# Substitutions in an antibody Fv directed at an enterococcal JAB domain protein

A lone proline, closing a polar loop rich in aspartate, marked the site examined here on a RadC-like JAB domain-containing protein from Enterococcus. Two helices with exposed leucines, methionines and lysines completed the surface. Every structure and outcome below was computed, and none was measured.

Target sequence: MKSADMLTALSTNASDNDPEGIFYMHNSQLLAFTGIRIDSTNNLVLYRENKKPNLTMKEFLTTLMKNKKLALMYLSGAESQNIYGFRMENRKIII

Starting Fv: VH: EVQLVESGGGLVQPGGSLRLSCATSGFNFSDYTMSWVRQPPGKALEWLGFIRNEAKGDTTEYSASVKGRFSISRDNSQSILYLQMNTLRAEDSATYYCARGTRFRYTMDYWGQGTSVTVSS VL: DIVMTQSPSSLAVSAGEKVTMSCKSSQSLLHEEYGIILLAWYQQKPGQSPKLLIYWAVMPYSGVPDRFTGSGSGTDFTLTINGVQAEDLAVYYCKQNLRGTTFGGGTKLELK

Binder residues carry the prefix HC (heavy chain) or LC (light chain), and unprefixed residues belong to the target. Numbering is sequential along each chain and follows no antibody scheme. At each step a script made substitutions in the template, the best design up to that point.

In the starting model, HC CDR-H2 met D16, while HC R103 and HC F104 in CDR-H3 lay against the stretch from L10 to P19. LC CDR-L1 faced M57, K58 and L61, and LC CDR-L2 reached across both helices, from A4 to K68.

## Step 1: HC T102L + LC M59L

HC T102 grazed S11, and LC M59 rested against A4, L7, M65 and K68. The pair was predicted to underperform the template.

HC L102 only brushed S11 and T12, while LC L59 kept L7 alone. Hydrogen bonds from HC K56 and HC R103 to the target loop also disappeared. In this setting, the shorter leucine may have covered the helices less well than methionine.

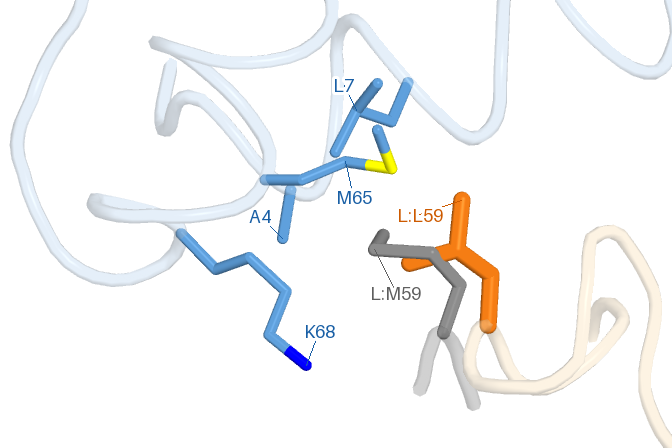
LC M59L beside target A4, L7, M65 and K68, with the old side chain gray, the new one orange and target residues blue. Dashes in these pictures mark polar contacts in a single prediction; the text goes by what most predictions agree on, which may be fewer bonds.

## Step 2: HC R103L + LC Y34K

HC R103 hydrogen-bonded to the backbone of L10, S11, N13 and S15. LC Y34 lay against D18, M57 and L61 and bonded to the P19 backbone. Replacing both seemed to hurt predicted binding severely.

The complex could not be modelled reliably. Leucine lacks arginine's side-chain hydrogen-bond donors, and lysine would bring charge to a partly nonpolar patch, so either could have been responsible.

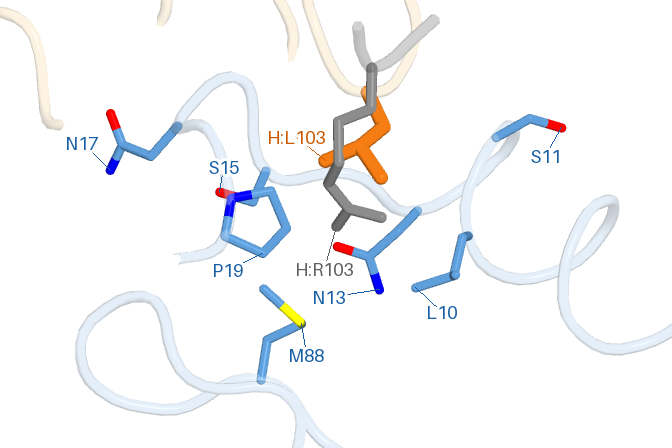
HC R103L with target residues including L10, S11, N13 and S15.

## Step 3: LC V58S + LC Y61R

In CDR-L2, LC V58 bonded to K68 through its backbone, and LC Y61 skimmed T12. Relative to the template, the substitutions were predicted to favor complex formation, and both were carried forward.

LC S58 hydrogen-bonded to K68, whereas LC R61 made no lasting contact. LC Y34 also settled against P19, although HC F104 drew away from L10 and D18. A small hydroxyl group plausibly suited the neighboring lysine better than valine did, but the two substitutions were not tested separately.

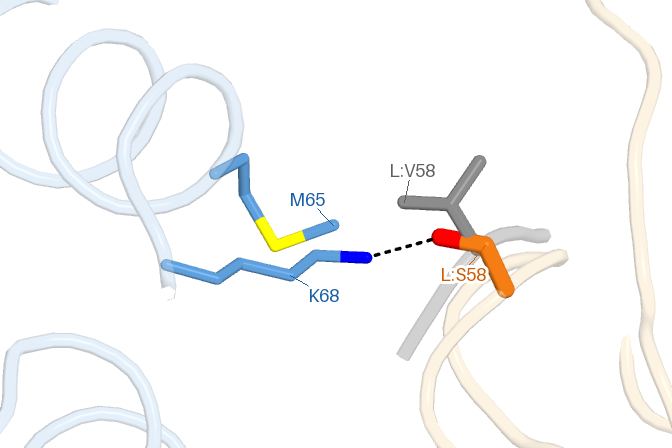
LC V58S beside target M65 and K68.

## Step 4: HC F104L + LC Y34F

These two aromatic residues shared P19 and L61, and LC Y34 also touched D18 and M57 and bonded to the P19 backbone. The change sharply decreased the binder's predicted affinity.

HC L104 retained P19 but lost L61. LC F34 kept the ring contacts but, lacking a hydroxyl, lost the hydrogen bond. Reduced nonpolar coverage and the missing bond may both have contributed.

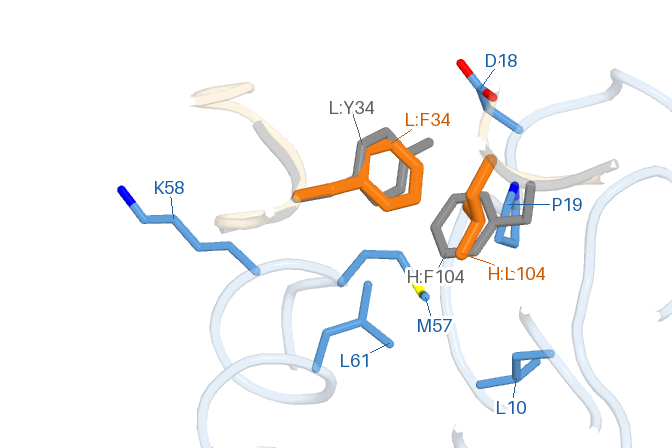
LC Y34F and HC F104L around target D18, P19, M57 and L61.

## Step 5: LC Y34F + LC S58A

LC Y34 hydrogen-bonded to the P19 backbone, and LC S58 to K68. The design lacking both hydroxyls was predicted to fall far short of the template.

LC F34 stayed on D18, M57 and L61 but left P19, and LC A58 made only glancing contact with K68. A second large loss involving LC Y34F suggested that the tyrosine hydroxyl mattered, although each came with another substitution.

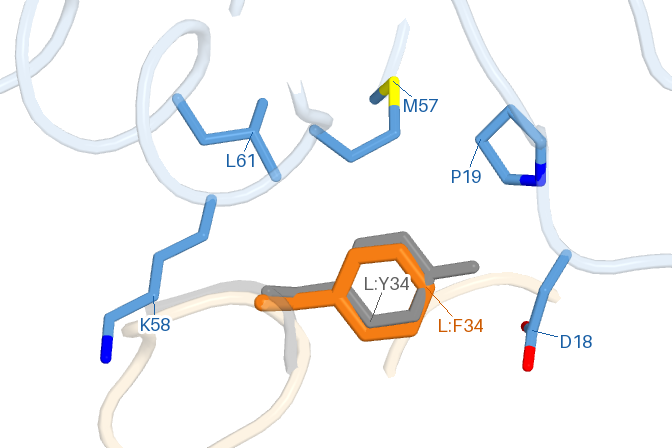
LC Y34F among target D18, P19, M57, K58 and L61.

## Step 6: HC F104Y + LC Y55R

HC F104 lay against P19 and L61, while the framework residue LC Y55 touched and hydrogen-bonded to S11. In the prediction, this pair hurt binding badly.

LC R55 preserved both interactions with S11, but HC Y104 kept only L61, and LC Y34 lost its close fit against P19. The added hydroxyl may have crowded the proline, though a cost from the new arginine could not be excluded.

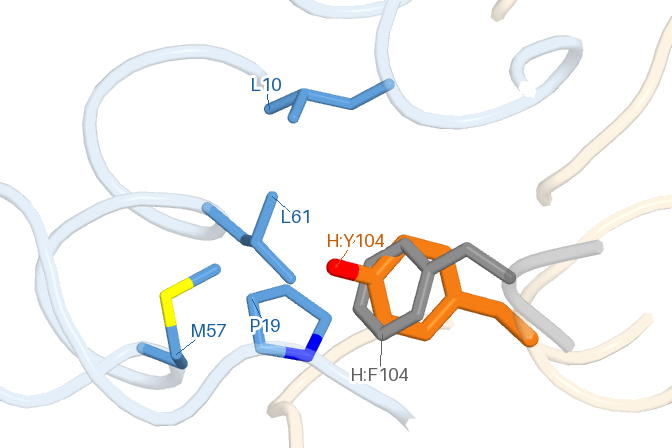
HC F104Y near target L10, P19, M57 and L61.

## Step 7: HC R105G + LC E33K

HC R105 formed a salt bridge with D18, and LC E33 lightly touched K58. Together the substitutions seemed to leave predicted complex formation about unchanged, and the template was retained.

HC G105 made a backbone hydrogen bond with S11, and HC F104 regained L10. LC K33, however, sat near the like charge of R91. Either the salt bridge was worth little, or gains and losses cancelled.

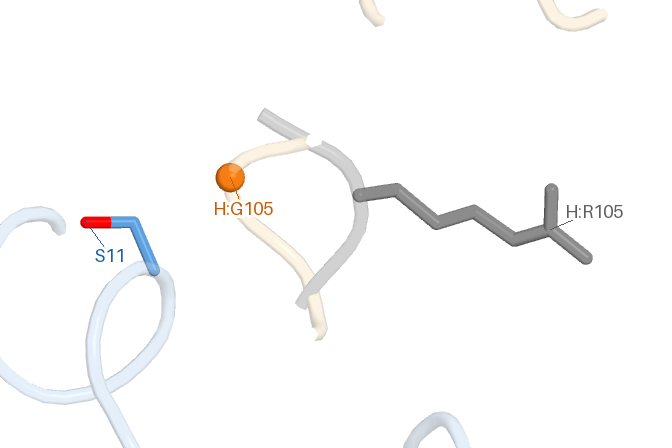
HC R105G near target S11, with the old binder laid onto the new pose.

## Step 8: LC Y34L + LC I36S

LC Y34 spanned D18, P19, M57 and L61, with LC I36 also leaning on L61. The change greatly decreased the expected affinity.

No dependable binding arrangement emerged. Both replacements were smaller, and together they probably left too little nonpolar surface over L61, besides removing the tyrosine hydroxyl.

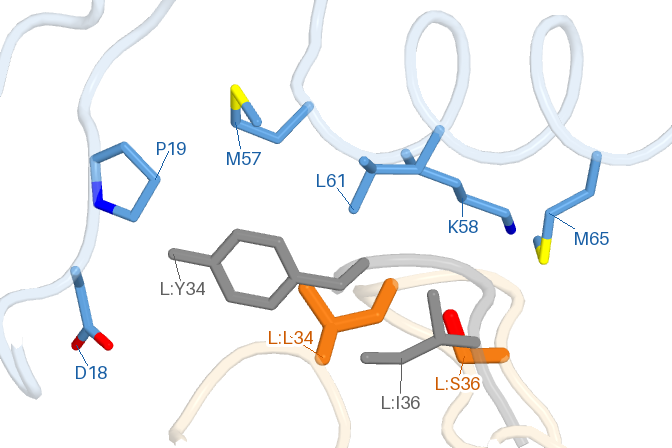
LC Y34L and LC I36S facing target P19, M57, L61 and M65.

## Step 9: HC R103K + HC Y106A

HC R103 now lay along N13 to S15, bonding to the backbone of N13 and A14. HC Y106 had no persistent contact. The substituted design was computed to underperform the template.

HC K103 touched A14 and S15 without those hydrogen bonds, and HC A106 just reached S11. Positive charge alone appeared insufficient, perhaps because arginine's broad guanidinium group can engage several backbone carbonyls at once. Removing the tyrosine may also have loosened CDR-H3.

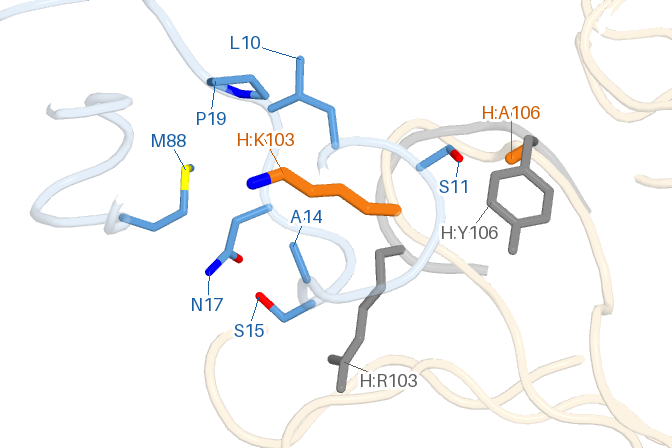
HC R103K and HC Y106A near target S11, A14, S15 and P19.

## Step 10: HC N53S + HC T102L

HC N53 rested against D16, which HC T102 only brushed. This pair seemed to help predicted binding, and it became part of the template.

HC S53 hydrogen-bonded to D16, HC L102 settled onto S11 and T12, and HC F104 gained a backbone bond with S11. Serine plausibly offered the aspartate a well-placed donor while leucine covered more of the helix. HC T102L had been part of a losing pair in step 1, so its value may have depended on its companions.

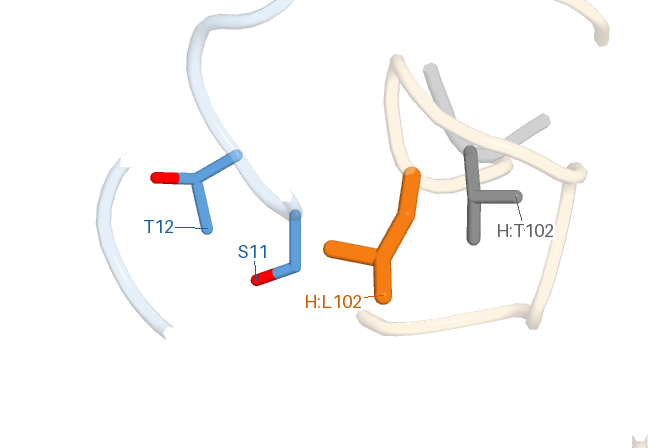
HC T102L beside target S11 and T12.

## Step 11: HC S53N + HC F104Y

HC S53 bonded to D16, while HC F104 touched S11, A14, P19 and L61 and shared a backbone bond with S11. The substitutions were predicted to disfavor complex formation strongly.

The restored HC N53 bonded to the A14 backbone in place of D16, and HC Y104 retained only P19. As in step 6, tyrosine seemed to fit poorly where phenylalanine had bridged the loop and helix, although the reversion may have added to the loss.

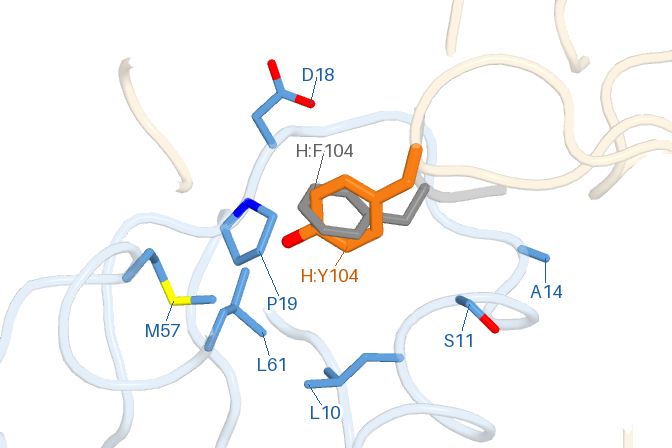
HC F104Y among target S11, A14, P19 and L61.

## Step 12: HC R103K + LC M59F

In this template HC R103 lay against T12, and LC M59 against L7, M65 and K68. The change decreased the binder's modelled affinity.

HC K103 touched D16 and formed a salt bridge with D18, and LC F59 kept all of methionine's partners, so the direct contacts did not explain the decline. Losses nearby, of HC L102 and the HC F104 backbone bond at S11 and of LC I36 at L61, hinted at a poorer overall seating.

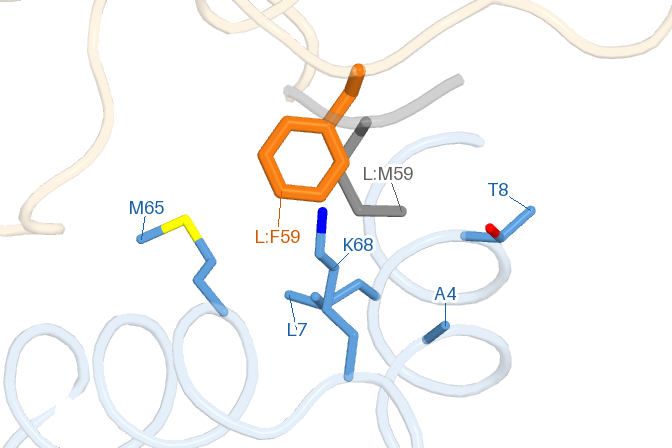
LC M59F beside target L7, M65 and K68.

## Step 13: HC F104M + LC S58T

HC F104 reached S11, A14, P19 and L61, and LC S58 bonded to K68 through both backbone and side chain. This combination was expected to underperform the template.

HC M104 held S11 and P19 but not A14 or L61. LC T58 lost K68 and merely grazed M65. A flexible chain may have been a poor stand-in for the flat ring, and threonine's extra methyl group may have misdirected its hydroxyl.

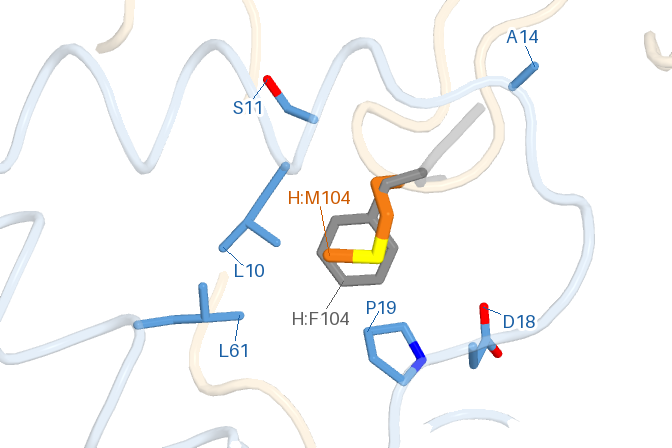
HC F104M near target S11, A14, P19 and L61.

## Step 14: HC L102Q + LC W56Y

HC L102 covered S11 and T12, and LC W56 stretched across L7, S11 and M65. Exchanging them seemed to hurt predicted binding considerably.

The model gave no trustworthy placement for the Fv. A more polar residue and a smaller ring may together have weakened the covering around S11.

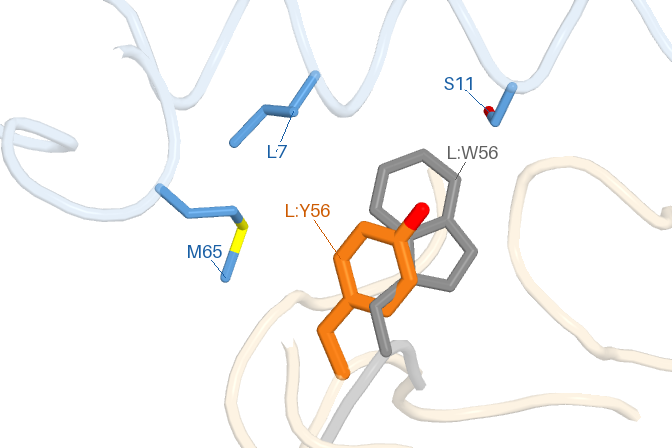
LC W56Y beside target L7, S11 and M65.

## Step 15: HC F104Y + LC E33R

HC F104 linked S11 and A14 with P19 and L61, while LC E33 lay at the fringe of M57 and K58. Relative to the template, the pair was computed to disfavor complex formation heavily.

The position of the binder was again uncertain. HC F104Y had now accompanied large losses with three different partners, which made it the likelier cause, although arginine near K58 could have added repulsion.

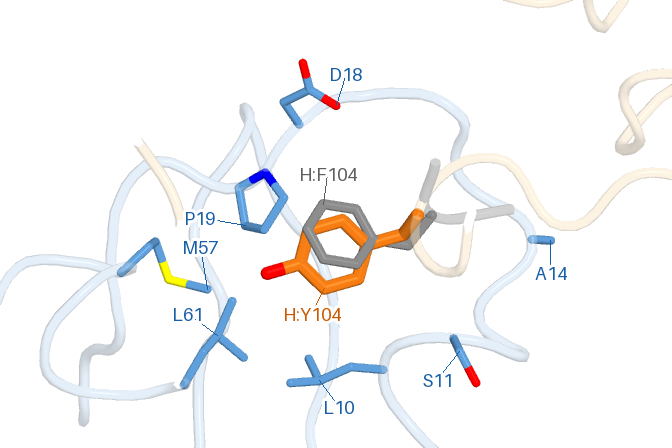
HC F104Y with target L10, S11, P19 and L61.

## Step 16: HC R105G + LC M59L

HC R105 paired with D18 in a salt bridge, and LC M59 touched L7, M65 and K68. The change increased predicted affinity, and both substitutions were kept.

HC G105 had no stable contact, and LC L59 lay against A4, L7 and M65. Elsewhere, HC D31 gained a backbone bond with S15 and HC Y32 bonded to the backbone of T12 and N13, while HC F104 released S11. Glycine may have allowed the heavy chain to reseat and bring CDR-H1 closer. Neither substitution had produced a gain in its earlier pairing, which again pointed to context.

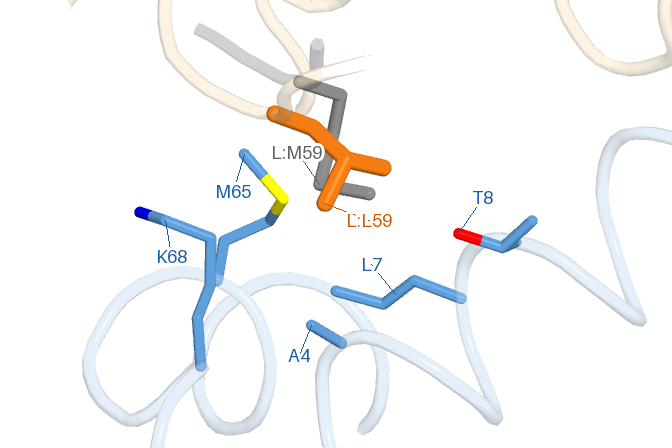
LC M59L among target A4, L7, M65 and K68.

## Step 17: HC D31N + LC N97S

HC D31 shared a backbone bond with S15, whereas LC N97, in CDR-L3, had no regular contact. The resulting design was predicted to underperform the template.

HC N31 touched A14 without the bond, and LC S97 stayed clear of the target. HC Y32 lost N13, and HC T33 lost its bond to S15. Even this conservative pair appeared to shift CDR-H1 along the target loop.

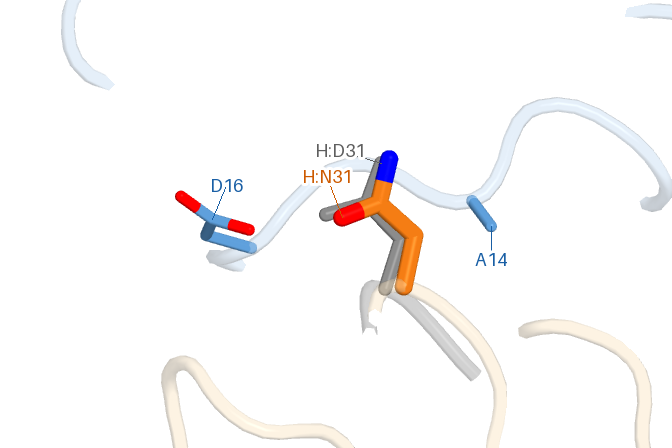
HC D31N near target A14 and D16.

## The final design

The best design was that of step 16, which carried HC N53S + HC T102L + HC R105G and LC V58S + LC M59L + LC Y61R. It was predicted to bind far better than the starting Fv, with a confidently modelled interface.

Final Fv: VH: EVQLVESGGGLVQPGGSLRLSCATSGFNFSDYTMSWVRQPPGKALEWLGFIRSEAKGDTTEYSASVKGRFSISRDNSQSILYLQMNTLRAEDSATYYCARGLRFGYTMDYWGQGTSVTVSS VL: DIVMTQSPSSLAVSAGEKVTMSCKSSQSLLHEEYGIILLAWYQQKPGQSPKLLIYWASLPRSGVPDRFTGSGSGTDFTLTINGVQAEDLAVYYCKQNLRGTTFGGGTKLELK

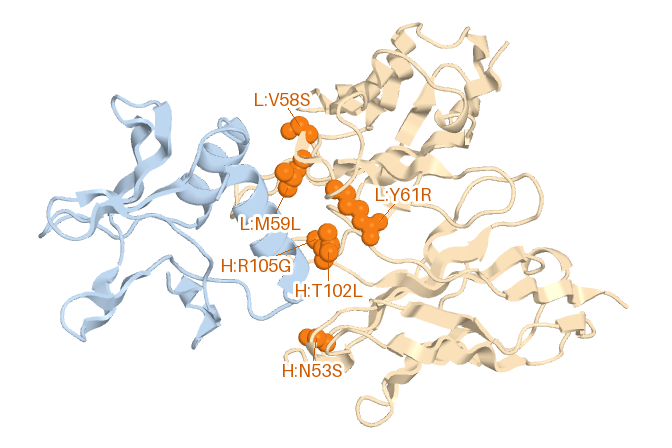
The whole final complex, with the target pale blue, the binder pale orange and side chains that differ from the start as orange spheres.

## What the predictions favored

Along the target stretch from L10 to N17, the predictions favored hydrogen bonding, much of it to the backbone. HC R103 and CDR-H1 supplied most of it, while the hydroxyls of HC T33, HC S53 and HC Y106 met D16. A salt bridge to D18 was dispensable, and glycine served at HC position 105.

The patch around P19 and L61 favored phenylalanine at HC position 104, tyrosine at LC position 34 and isoleucine at LC position 36. The tyrosine's bond to P19 was absent from the final model, so the reason for that preference remained uncertain. The helices suited the nonpolar HC L102, LC W56 and LC L59, with LC Y55 bonding to S11. At the lysines, LC E32 paired with K58 and the small, polar LC S58 with K68.

Because substitutions came in pairs, individual preferences were inferences. The predictions argued most consistently against replacing HC R103, even with lysine, against replacing HC F104, even with tyrosine, and against removing the hydroxyl or ring of LC Y34.